Designing a minibinder for a bacterial alpha/beta hydrolase-like protein

The target is a bacterial protein containing a KANL3/Tex30 alpha/beta hydrolase-like domain. Its site consists of a strand with an available backbone edge, flanked by largely hydrophobic surfaces. All structures and binding effects here are computed estimates that experiments would have to confirm.

The target sequence, which may be one domain of the protein, is: MRSAIAFARELGSDLPMLAGGKSMGGRMTSAAAAKGSVAGASEAADPAFDGVRGLVFLGFPLHASGKPSAERGEHLTAVRLPMLFLQGSRDRLGDLELLRPLCRRLGGRSTLHVVEGADHSFHMPKTAGRTDGEVLDELAITVNEWADRLPERAGP

The starting binder, 69 residues long, is: MSKLTKSDLDTLKIFVKDVDPSDVVLAVSYDKEEDINFLNMIFEVNGLPIVIAEETDLTPEEVVREYFN

Predicted complex (target, then binder):
Amino acid sequence: MRSAIAFARELGSDLPMLAGGKSMGGRMTSAAAAKGSVAGASEAADPAFDGVRGLVFLGFPLHASGKPSAERGEHLTAVRLPMLFLQGSRDRLGDLELLRPLCRRLGGRSTLHVVEGADHSFHMPKTAGRTDGEVLDELAITVNEWADRLPERAGP
Amino acid sequence: MSKLTKSDLDTLKIFVKDVDPSDVVLAVSYDKEEDINFLNMIFEVNGLPIVIAEETDLTPEEVVREYFN
């Protein structure tokens, strides 16, 4: 992720307002953000995340299916940016019994939005009475409302 | 790959209501520790850039070729 943000600058893009990703893309983005915040003597990560105002996770992969663990979220305590977790309640890679306590520990910088009935790809069972488009609309509204609440400036 | 996948377009719609695929910059980044390439979608919402990453098997050359088609 750090190299991707730097690469966006090389393409002439302005500093990103938001960064993140789907599944592993989101987790790796958060790992890069955590590394830059911790003991930055060995990293130049602060310039890489300059102007980033928050991170968005589309299905955070906390563990392998059937192997619940919070271990892959331990670095999140070192992330200083606001974080939005968009998570399906049927996501097998992110058990809510583990993700909810993790988000509570992160405190006010974390926001957890659960899409009831959605899986890891945010698909709904056909019997759920909701279309994939309706789920995308819910996600879009949630992101927009969360982004509106972000501080105007996230860096030092 | 002459355009973004449906999954990629659905992801963009979460952030921007009426995305023009030609306004999205695609870049591949490599994570050396995980030995994984990430496709980065770089776009703007109201003039502010957003970078969204997902795992990919595309090479940088394949991304450039697709973007310029």
């Amino acid at each position: 992720m750090r190299s991707a943000i730097a690469f966006a600058r090389e393409l002439g893009s302005d500093l990103p307002m938001l960064a993140g990703g789907k599944s592993m893309g989101g987790r790796m983005t958060s790992a890069a953000a955590a590394k830059g915040s911790v003991a930055g003597a060995s990293e130049a990560a602060d310039p890489a995340f300059d102007g980033v105002r928050g991170l968005v996770f589309l299905g955070f992969p906390l563990h392998a299916s059937g192997k619940p663990s919070a271990e892959r979220g331990e670095h999140l305590t070192a992330v200083r940016l606001p974080m939005l977790f968009l998570q399906g309640s049927r996501d097998r890679l992110g058990d809510l019994e583990l993700l909810r306590p993790l988000c509570r520990r992160l405190g006010g910088r974390s926001t957890l939005h659960v899409v009831e009935g959605a899986d890891h790809s945010f698909h709904m069972p056909k019997t759920a009475g909701r279309t994939d488009g309706e789920v995308l609309d819910e996600l879009a509204i949630t992101v927009n409302e969360w982004a509106d609440r972000l501080p105007e400036r996230a860096g030092p | 790959m002459s355009k973004l996948t449906k999954s990629d377009l659905d992801t963009l719609k979460i952030f921007v209501k009426d995305v023009d695929p030609s306004d999205v910059v695609l870049a591949v980044s490599y994570d050396k520790e995980e030995d994984i390439n990430f496709l980065n979608m770089i776009f703007e919402v109201n003039g502010l850039p957003i970078v969204i990453a997902e795992e990919t098997d595309l090479t940088p050359e394949e991304v450039v070729r697709e973007y310029f088609n």

The binder's third strand pairs with the target's backbone at Leu18, Gly20 and Lys22. Its first helix lies against target Val56, Leu58, Leu136, Leu139 and Val143, while its second strand covers target Ala4, Ala8, Met24 and Met28. Edits always refer to the binder, and each candidate is compared with its parent, the best design so far.

Candidate 1 is F68M, near the C terminus. With the parent as the baseline, it raises predicted affinity. Neither phenylalanine nor the more flexible methionine touches the target steadily from this loop, so the contacts do not explain the gain. Met68 is carried forward.

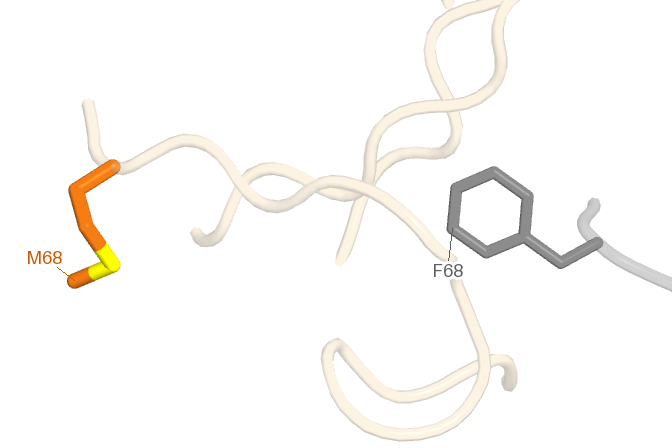
F68M with the old binder laid onto the new pose, the old side chain gray and the new orange; target residues, blue in close-ups, are too distant to draw. In every panel, a dashed line is a polar contact in that particular model; the description keeps to bonds found in a majority of the models.

Candidate 2 combines A53Q and Y67M. If these are applied, binding is expected to go down. In the third strand, Gln53 keeps alanine's backbone pairing and adds hydrogen bonds to target Thr29 and the backbone of Gly25. In the second helix, Met67 loses tyrosine's faint contact with target Phe7. The new bonds may not repay the cost of stripping water from glutamine, though either edit could be responsible. The parent stays.

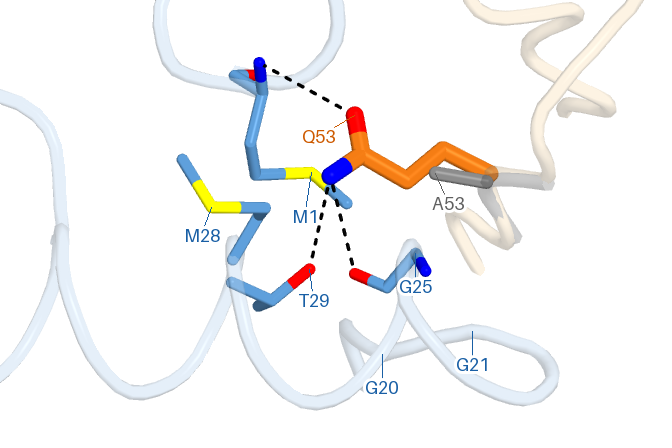
A53Q with target Met1, Gly20, Gly25 and Thr29.

Candidate 3 carries K13F and F38D. As a result, predicted affinity decreases sharply. In the parent, first-helix Lys13 only grazes target Ala140, while second-strand Phe38 rests on target Met24, Gly25 and Met28. The variant cannot be placed reliably, so its contacts are unknown. A carboxylate would plausibly suit that methionine patch poorly, but the edits are not separated. Both are dropped.

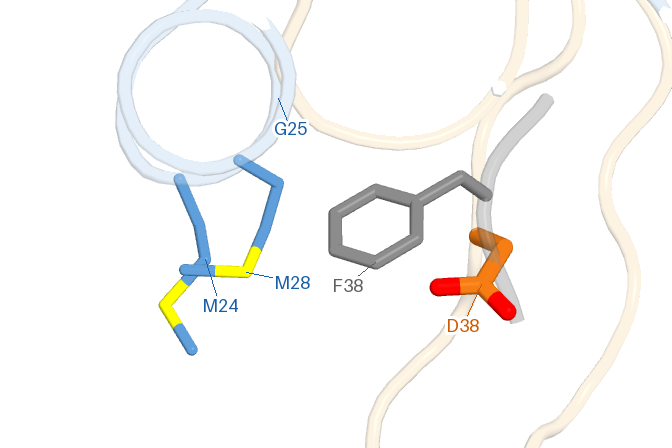
F38D laid onto the parent's pose, beside target Met24, Gly25 and Met28.

Candidate 4 is Y67I alone, and the computed binding verdict is strongly unfavorable. Again no dependable bound arrangement emerges. Binder Tyr67 only brushes target Phe7, which hardly explains so large a loss. Beta-branched isoleucine might disturb the binder's second helix or its packing. Tyr67 stays in the parent.

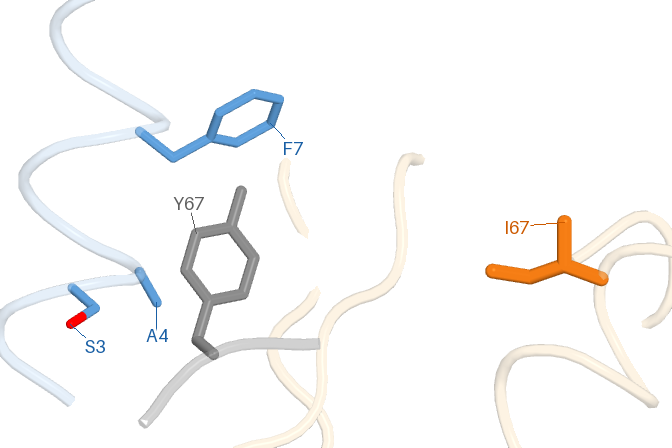
Y67I laid onto the parent's pose, near target Ser3, Ala4 and Phe7.

For candidate 5, F38I with I50V, modelled binding is about steady. Binder Ile38 keeps target Met28 but gives up the ring's contacts with Met24 and Gly25, and third-strand Val50 meets target Leu18 as isoleucine does. Nearby, binder Asp31 gains target Met28 while binder Glu34 loses target Met24. These smaller hydrophobic side chains seem tolerated together, but they are not adopted.

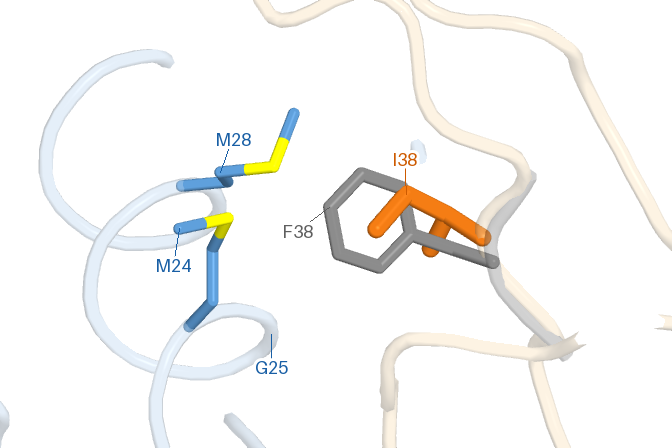
F38I with target Met24, Gly25 and Met28.

Candidate 6 pairs T11I with E34D, and the predicted binding is greatly weakened relative to the parent. In the first helix, Ile11 still touches target Lys22 and adds Leu58, but it lacks threonine's hydroxyl. The shorter loop residue Asp34 scarcely reaches target Met24 and Met28, where glutamate rests, and binder Glu54 loses its salt bridge to target Lys22. These losses may outweigh the added hydrophobic contact. Neither edit is kept.

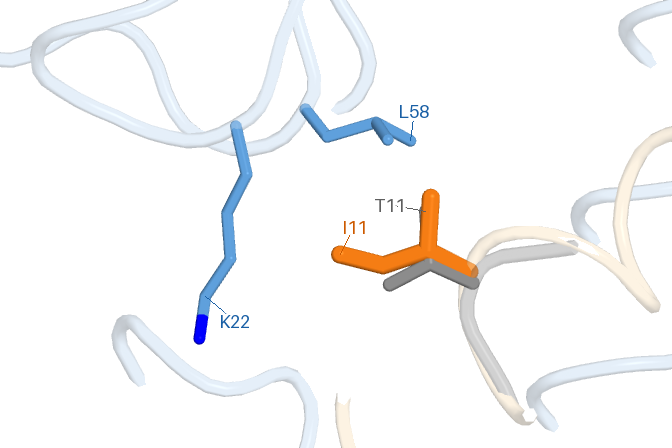
T11I with target Lys22 and Leu58.

Candidate 7, V25H in the first strand, keeps predicted affinity near the parent's baseline. Valine touches target Phe7, and the larger histidine reaches both Phe7 and Leu11. Elsewhere, binder Glu33 gains a salt bridge to target Lys35, and binder Ala53 loses target Met1. A polar ring may gain little from touching this hydrophobic surface. The parent is retained.

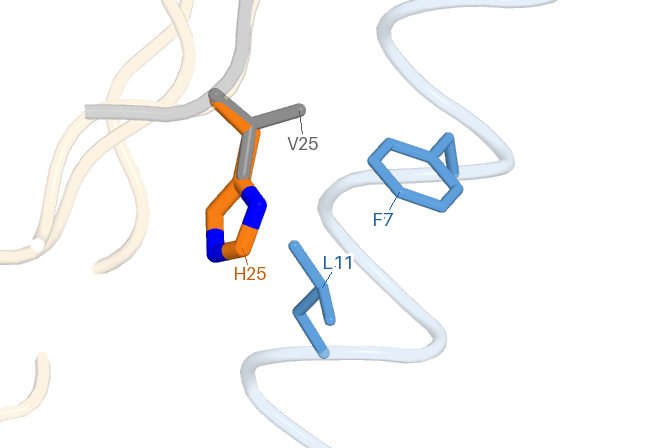
V25H with target Phe7 and Leu11.

Candidate 8 brings D31E, N37A, P49L and Y67R. If all are applied, binding is predicted to go up. In the third strand, Leu49 keeps proline's contacts with target Ala8 and Met17 and its backbone bond to Leu18, loses Gly12, and adds a backbone bond to Pro16. Proline has no amide hydrogen to donate, so replacing it can extend strand pairing.

In the first strand, the longer Glu31 bonds to the backbone of target Met1 and settles against Met28, which aspartate only skims. Binder position 37 has no lasting contact before or after, and Arg67 gives up the light touch on target Phe7. The new backbone bonds are plausible contributors, but no edit can be credited alone. All four enter the parent.

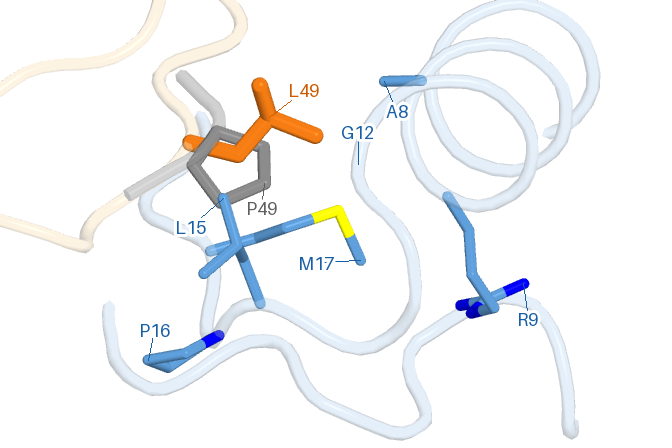
P49L with target Ala8, Gly12, Leu15, Pro16 and Met17.

Candidate 9 is I14M, in the first helix. As a result, computed affinity decreases. Methionine keeps isoleucine's contacts with target Leu58, Leu136 and Leu139, adding Phe122 and a backbone bond with Ala140. However, binder Asp10 and Thr11 come away from target Leu136 and Lys22, respectively. The longer side chain may shift how the helix sits. Ile14 stays.

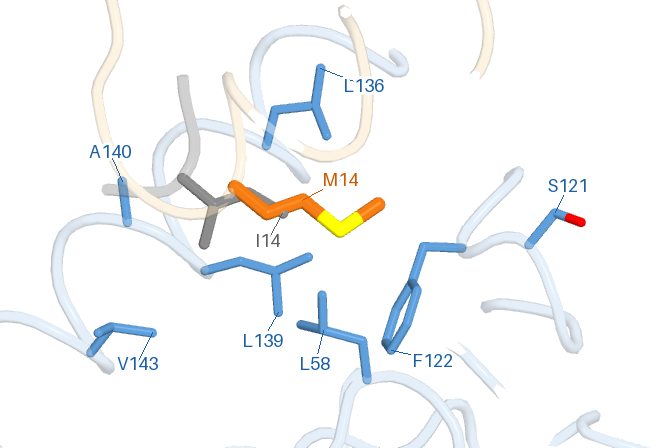
I14M among target Leu58, Phe122, Leu136, Leu139 and Ala140.

Looking at candidate 10, I14L, the predicted binding verdict is unfavorable. Leucine meets the same target leucines as isoleucine, with only scattered changes elsewhere, so the contacts offer no clear cause. Together with methionine, it suggests that this patch prefers isoleucine's particular shape and that hydrophobicity alone is insufficient. The edit is dropped.

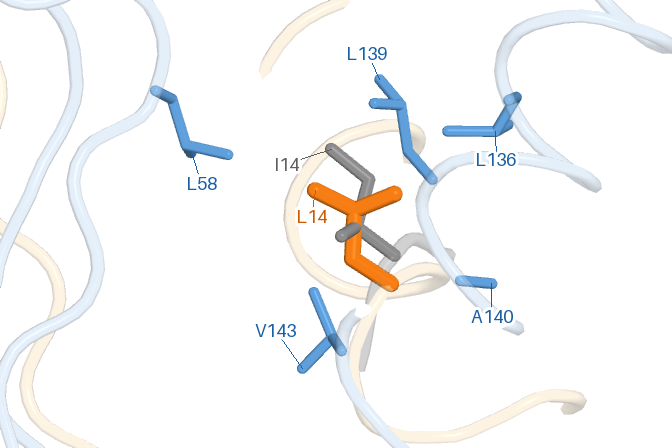
I14L among target Leu58, Leu136, Leu139 and Val143.

For candidate 11, K17P in the loop after the first helix, modelled binding is higher. Neither residue holds a steady target contact in this comparison, although binder Leu49 gains target Leu15. Proline restricts backbone motion and may steady the loop, which would be an indirect benefit. Pro17 joins the parent.

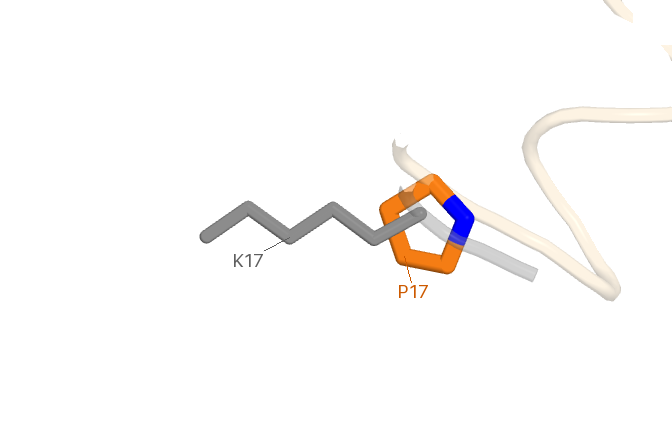
K17P, with no target residue near enough to draw.

Candidate 12 is F15V, in the first helix, and the prediction is for much weaker binding than the parent's. Phenylalanine spans target Val56 and Val143, whereas valine touches Leu58 instead. Binder Ile14 and Pro17 gain contacts, but binder Ser7 loses its hydrogen bond to target Lys22 and binder Asp10 leaves target Leu136. Valine is probably too small to fill the ring's space. Phe15 stays.

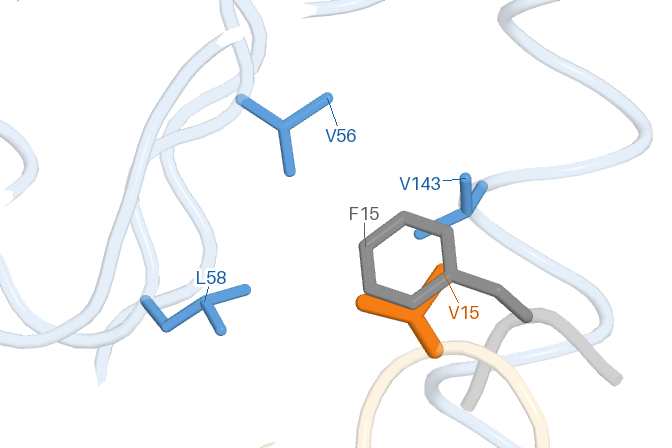
F15V with target Val56, Leu58 and Val143.

Candidate 13 combines P21E and V25N. Against the parent, the pair raises predicted affinity. Loop position 21 has no regular target contact either way, and Asn25 gives up valine's contact with target Leu11. The gains appear in the first helix, where binder Thr11 replaces Ser7 as a hydrogen-bond partner of target Lys22, and binder Phe15 adds contact with target Leu18 and a backbone hydrogen bond to Asn144. Some packing against target Met24 and Met28 is lost. The helix may sit better, though how the edits would cause this is unclear. Both are carried forward.

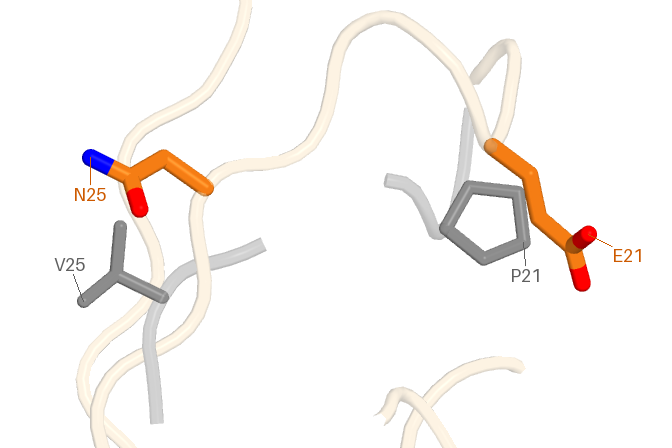
V25N and P21E with the old binder laid onto the new pose and no target residue close enough to draw.

Candidate 14 applies L49Y, and binding is expected to go down steeply. Tyrosine preserves the backbone bonds and the contacts with target Leu15 and Met17, but trades Ala8 for Leu11 and Gly12. Farther away, binder Thr11 loses target Lys22 and binder Ile14 loses target Val143. Accommodating the bulky ring may displace the binder enough to disturb its helix. Leu49 is retained.

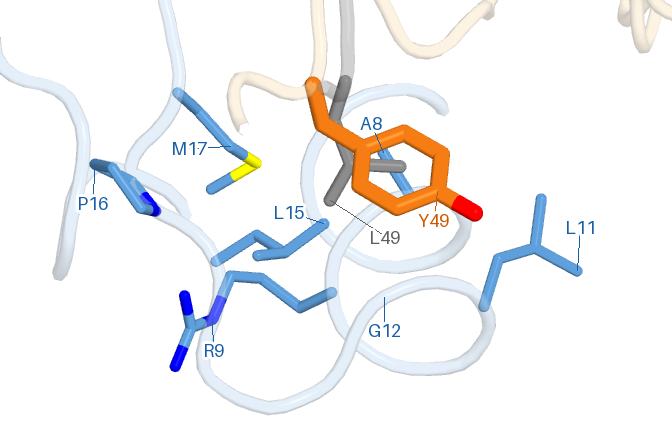
L49Y with target Ala8, Leu11, Gly12, Leu15 and Met17.

Candidate 15 is V51I, in the third strand, and predicted affinity roughly holds. Isoleucine keeps valine's backbone bonds to target Leu18 and Gly20 and its contacts with Met1, Ala4 and Met17, adding Ile5, Ala8 and Ala19. There seems to be room for the extra carbon, but no evident reward for it. Val51 stays.

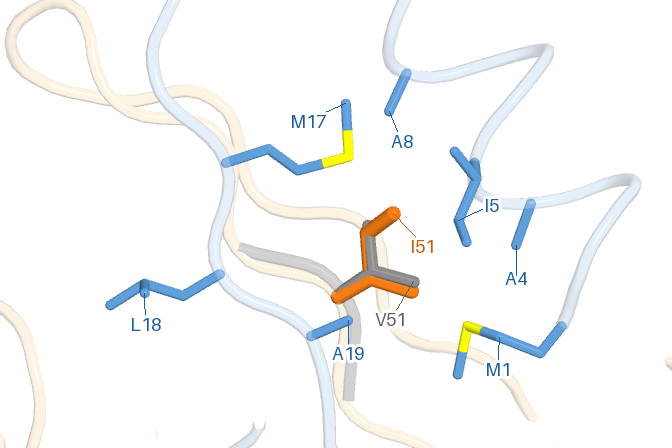
V51I among target Met1, Ala4, Ile5, Ala8, Met17 and Ala19.

Looking at candidate 16, D35G, the computed binding verdict is neutral. This position lies in the loop between the binder's first and second strands, and neither residue engages the target consistently. Its charge appears dispensable, and the parent is unchanged.

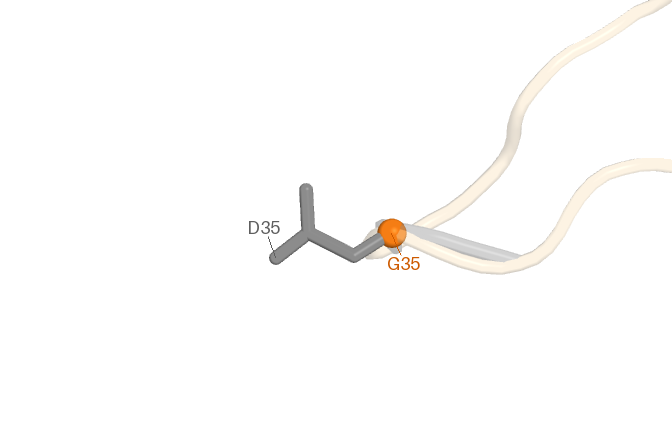
D35G, with no target residue within drawing distance.

For candidate 17, N40Y with L49V, predicted binding is much lower. In the second strand, Tyr40 keeps asparagine's contact with target Ala4, reaches Met1 and Met28, and bonds to the Met1 backbone. Binder Val49 maintains strand pairing but no longer reaches target Ala8. The first helix also loses its hydrogen bond to target Lys22, Ile14's contact with target Val143 and Phe15's with target Leu18. Local gains may come at the helix's expense, through either edit. Both are discarded.

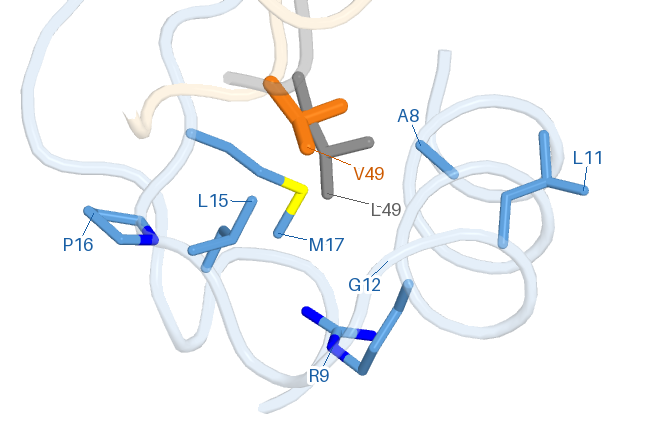
L49V with target Ala8, Leu15, Pro16 and Met17.

Candidate 18 carries I42A, L48G, L49F and A53V, and modelled binding is greatly weakened relative to the parent. Second-strand Ala42 keeps target Phe7 but loses Ala4 and Ala8. In the third strand, Gly48 only grazes target Pro16, where leucine rests, Phe49 trades target Ala8 for Leu11, and Val53 adds target Met1. The backbone pairing survives, yet binder Ile14 and Phe15 again lose contacts. Pairing probably needs well-fitted side chains around it, although the blame cannot be divided here. None of these edits is kept.

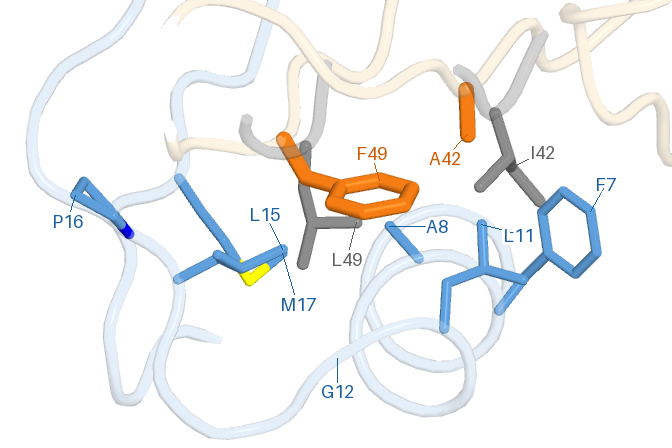
L49F and I42A with target Phe7, Ala8, Leu11, Leu15 and Met17.

Candidate 19 combines S7D, E31D, T59S and M68L. With the parent as the baseline, they lower predicted affinity substantially. Binder Asp7, like serine, hardly meets target Lys22, and loop positions 59 and 68 remain without stable contacts. The shorter Asp31 loses the bond to target Met1 and most of its contact with Met28, while binder Ile14 and Phe15 lose packing too. Reduced reach at position 31 is a plausible cause, but it is not tested alone. The parent stands.

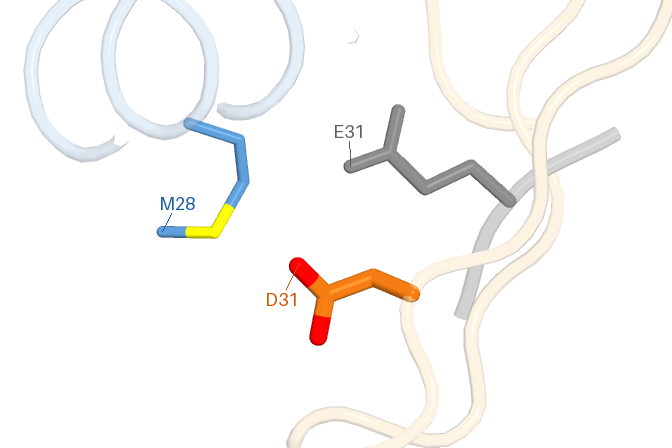
E31D with the old binder laid onto the new pose, beside target Met28.

The best design overall is candidate 13, which carries K17P, P21E, V25N, D31E, N37A, P49L, Y67R and F68M. It is predicted to bind far better than the starting binder, and its interface is modelled with confidence.

Its sequence is: MSKLTKSDLDTLKIFVPDVDESDVNLAVSYEKEEDIAFLNMIFEVNGLLIVIAEETDLTPEEVVRERMN

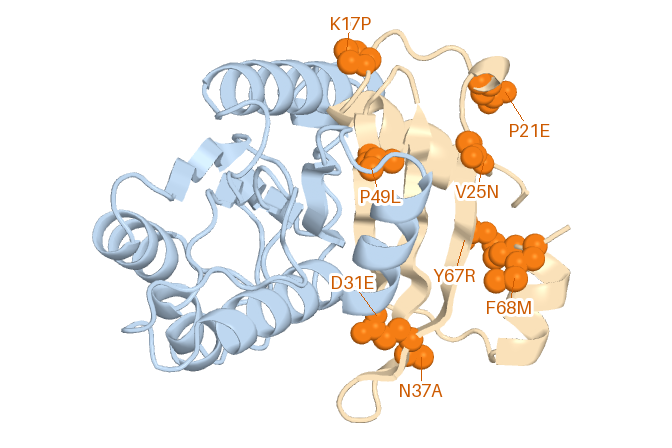
The final complex, with the target pale blue, the binder pale orange and the side chains that differ from the start as orange spheres.

The predictions favor a binder strand whose positions 49, 51 and 53 pair with the target backbone from Pro16 to Lys22. Leucine is preferred at 49, where it offers a backbone donor and reaches target Ala8. Valine or isoleucine serves at 51, and alanine remains the choice at 53, although larger residues there are tried only alongside other edits. On the first helix, Ile14 and the large ring of Phe15 cover the target's hydrophobic surface around Val56, Leu58 and Val143. The favored design also keeps hydrophobic side chains at 38 and 42, a glutamate at 31 long enough to reach target Met1, and Thr11 and Glu54 as polar partners for target Lys22.

The predictions argue against shrinking binder Phe15, exchanging Ile14 for leucine or methionine, and placing tyrosine at 49 or isoleucine at 67. Combined edits also caution against a charge at 38, valine or phenylalanine at 49, and trimming positions 42 and 48. Extra contacts at one residue often bring no predicted gain, especially when the first helix loses contacts in exchange, while edits away from the interface, such as a loop proline, can help.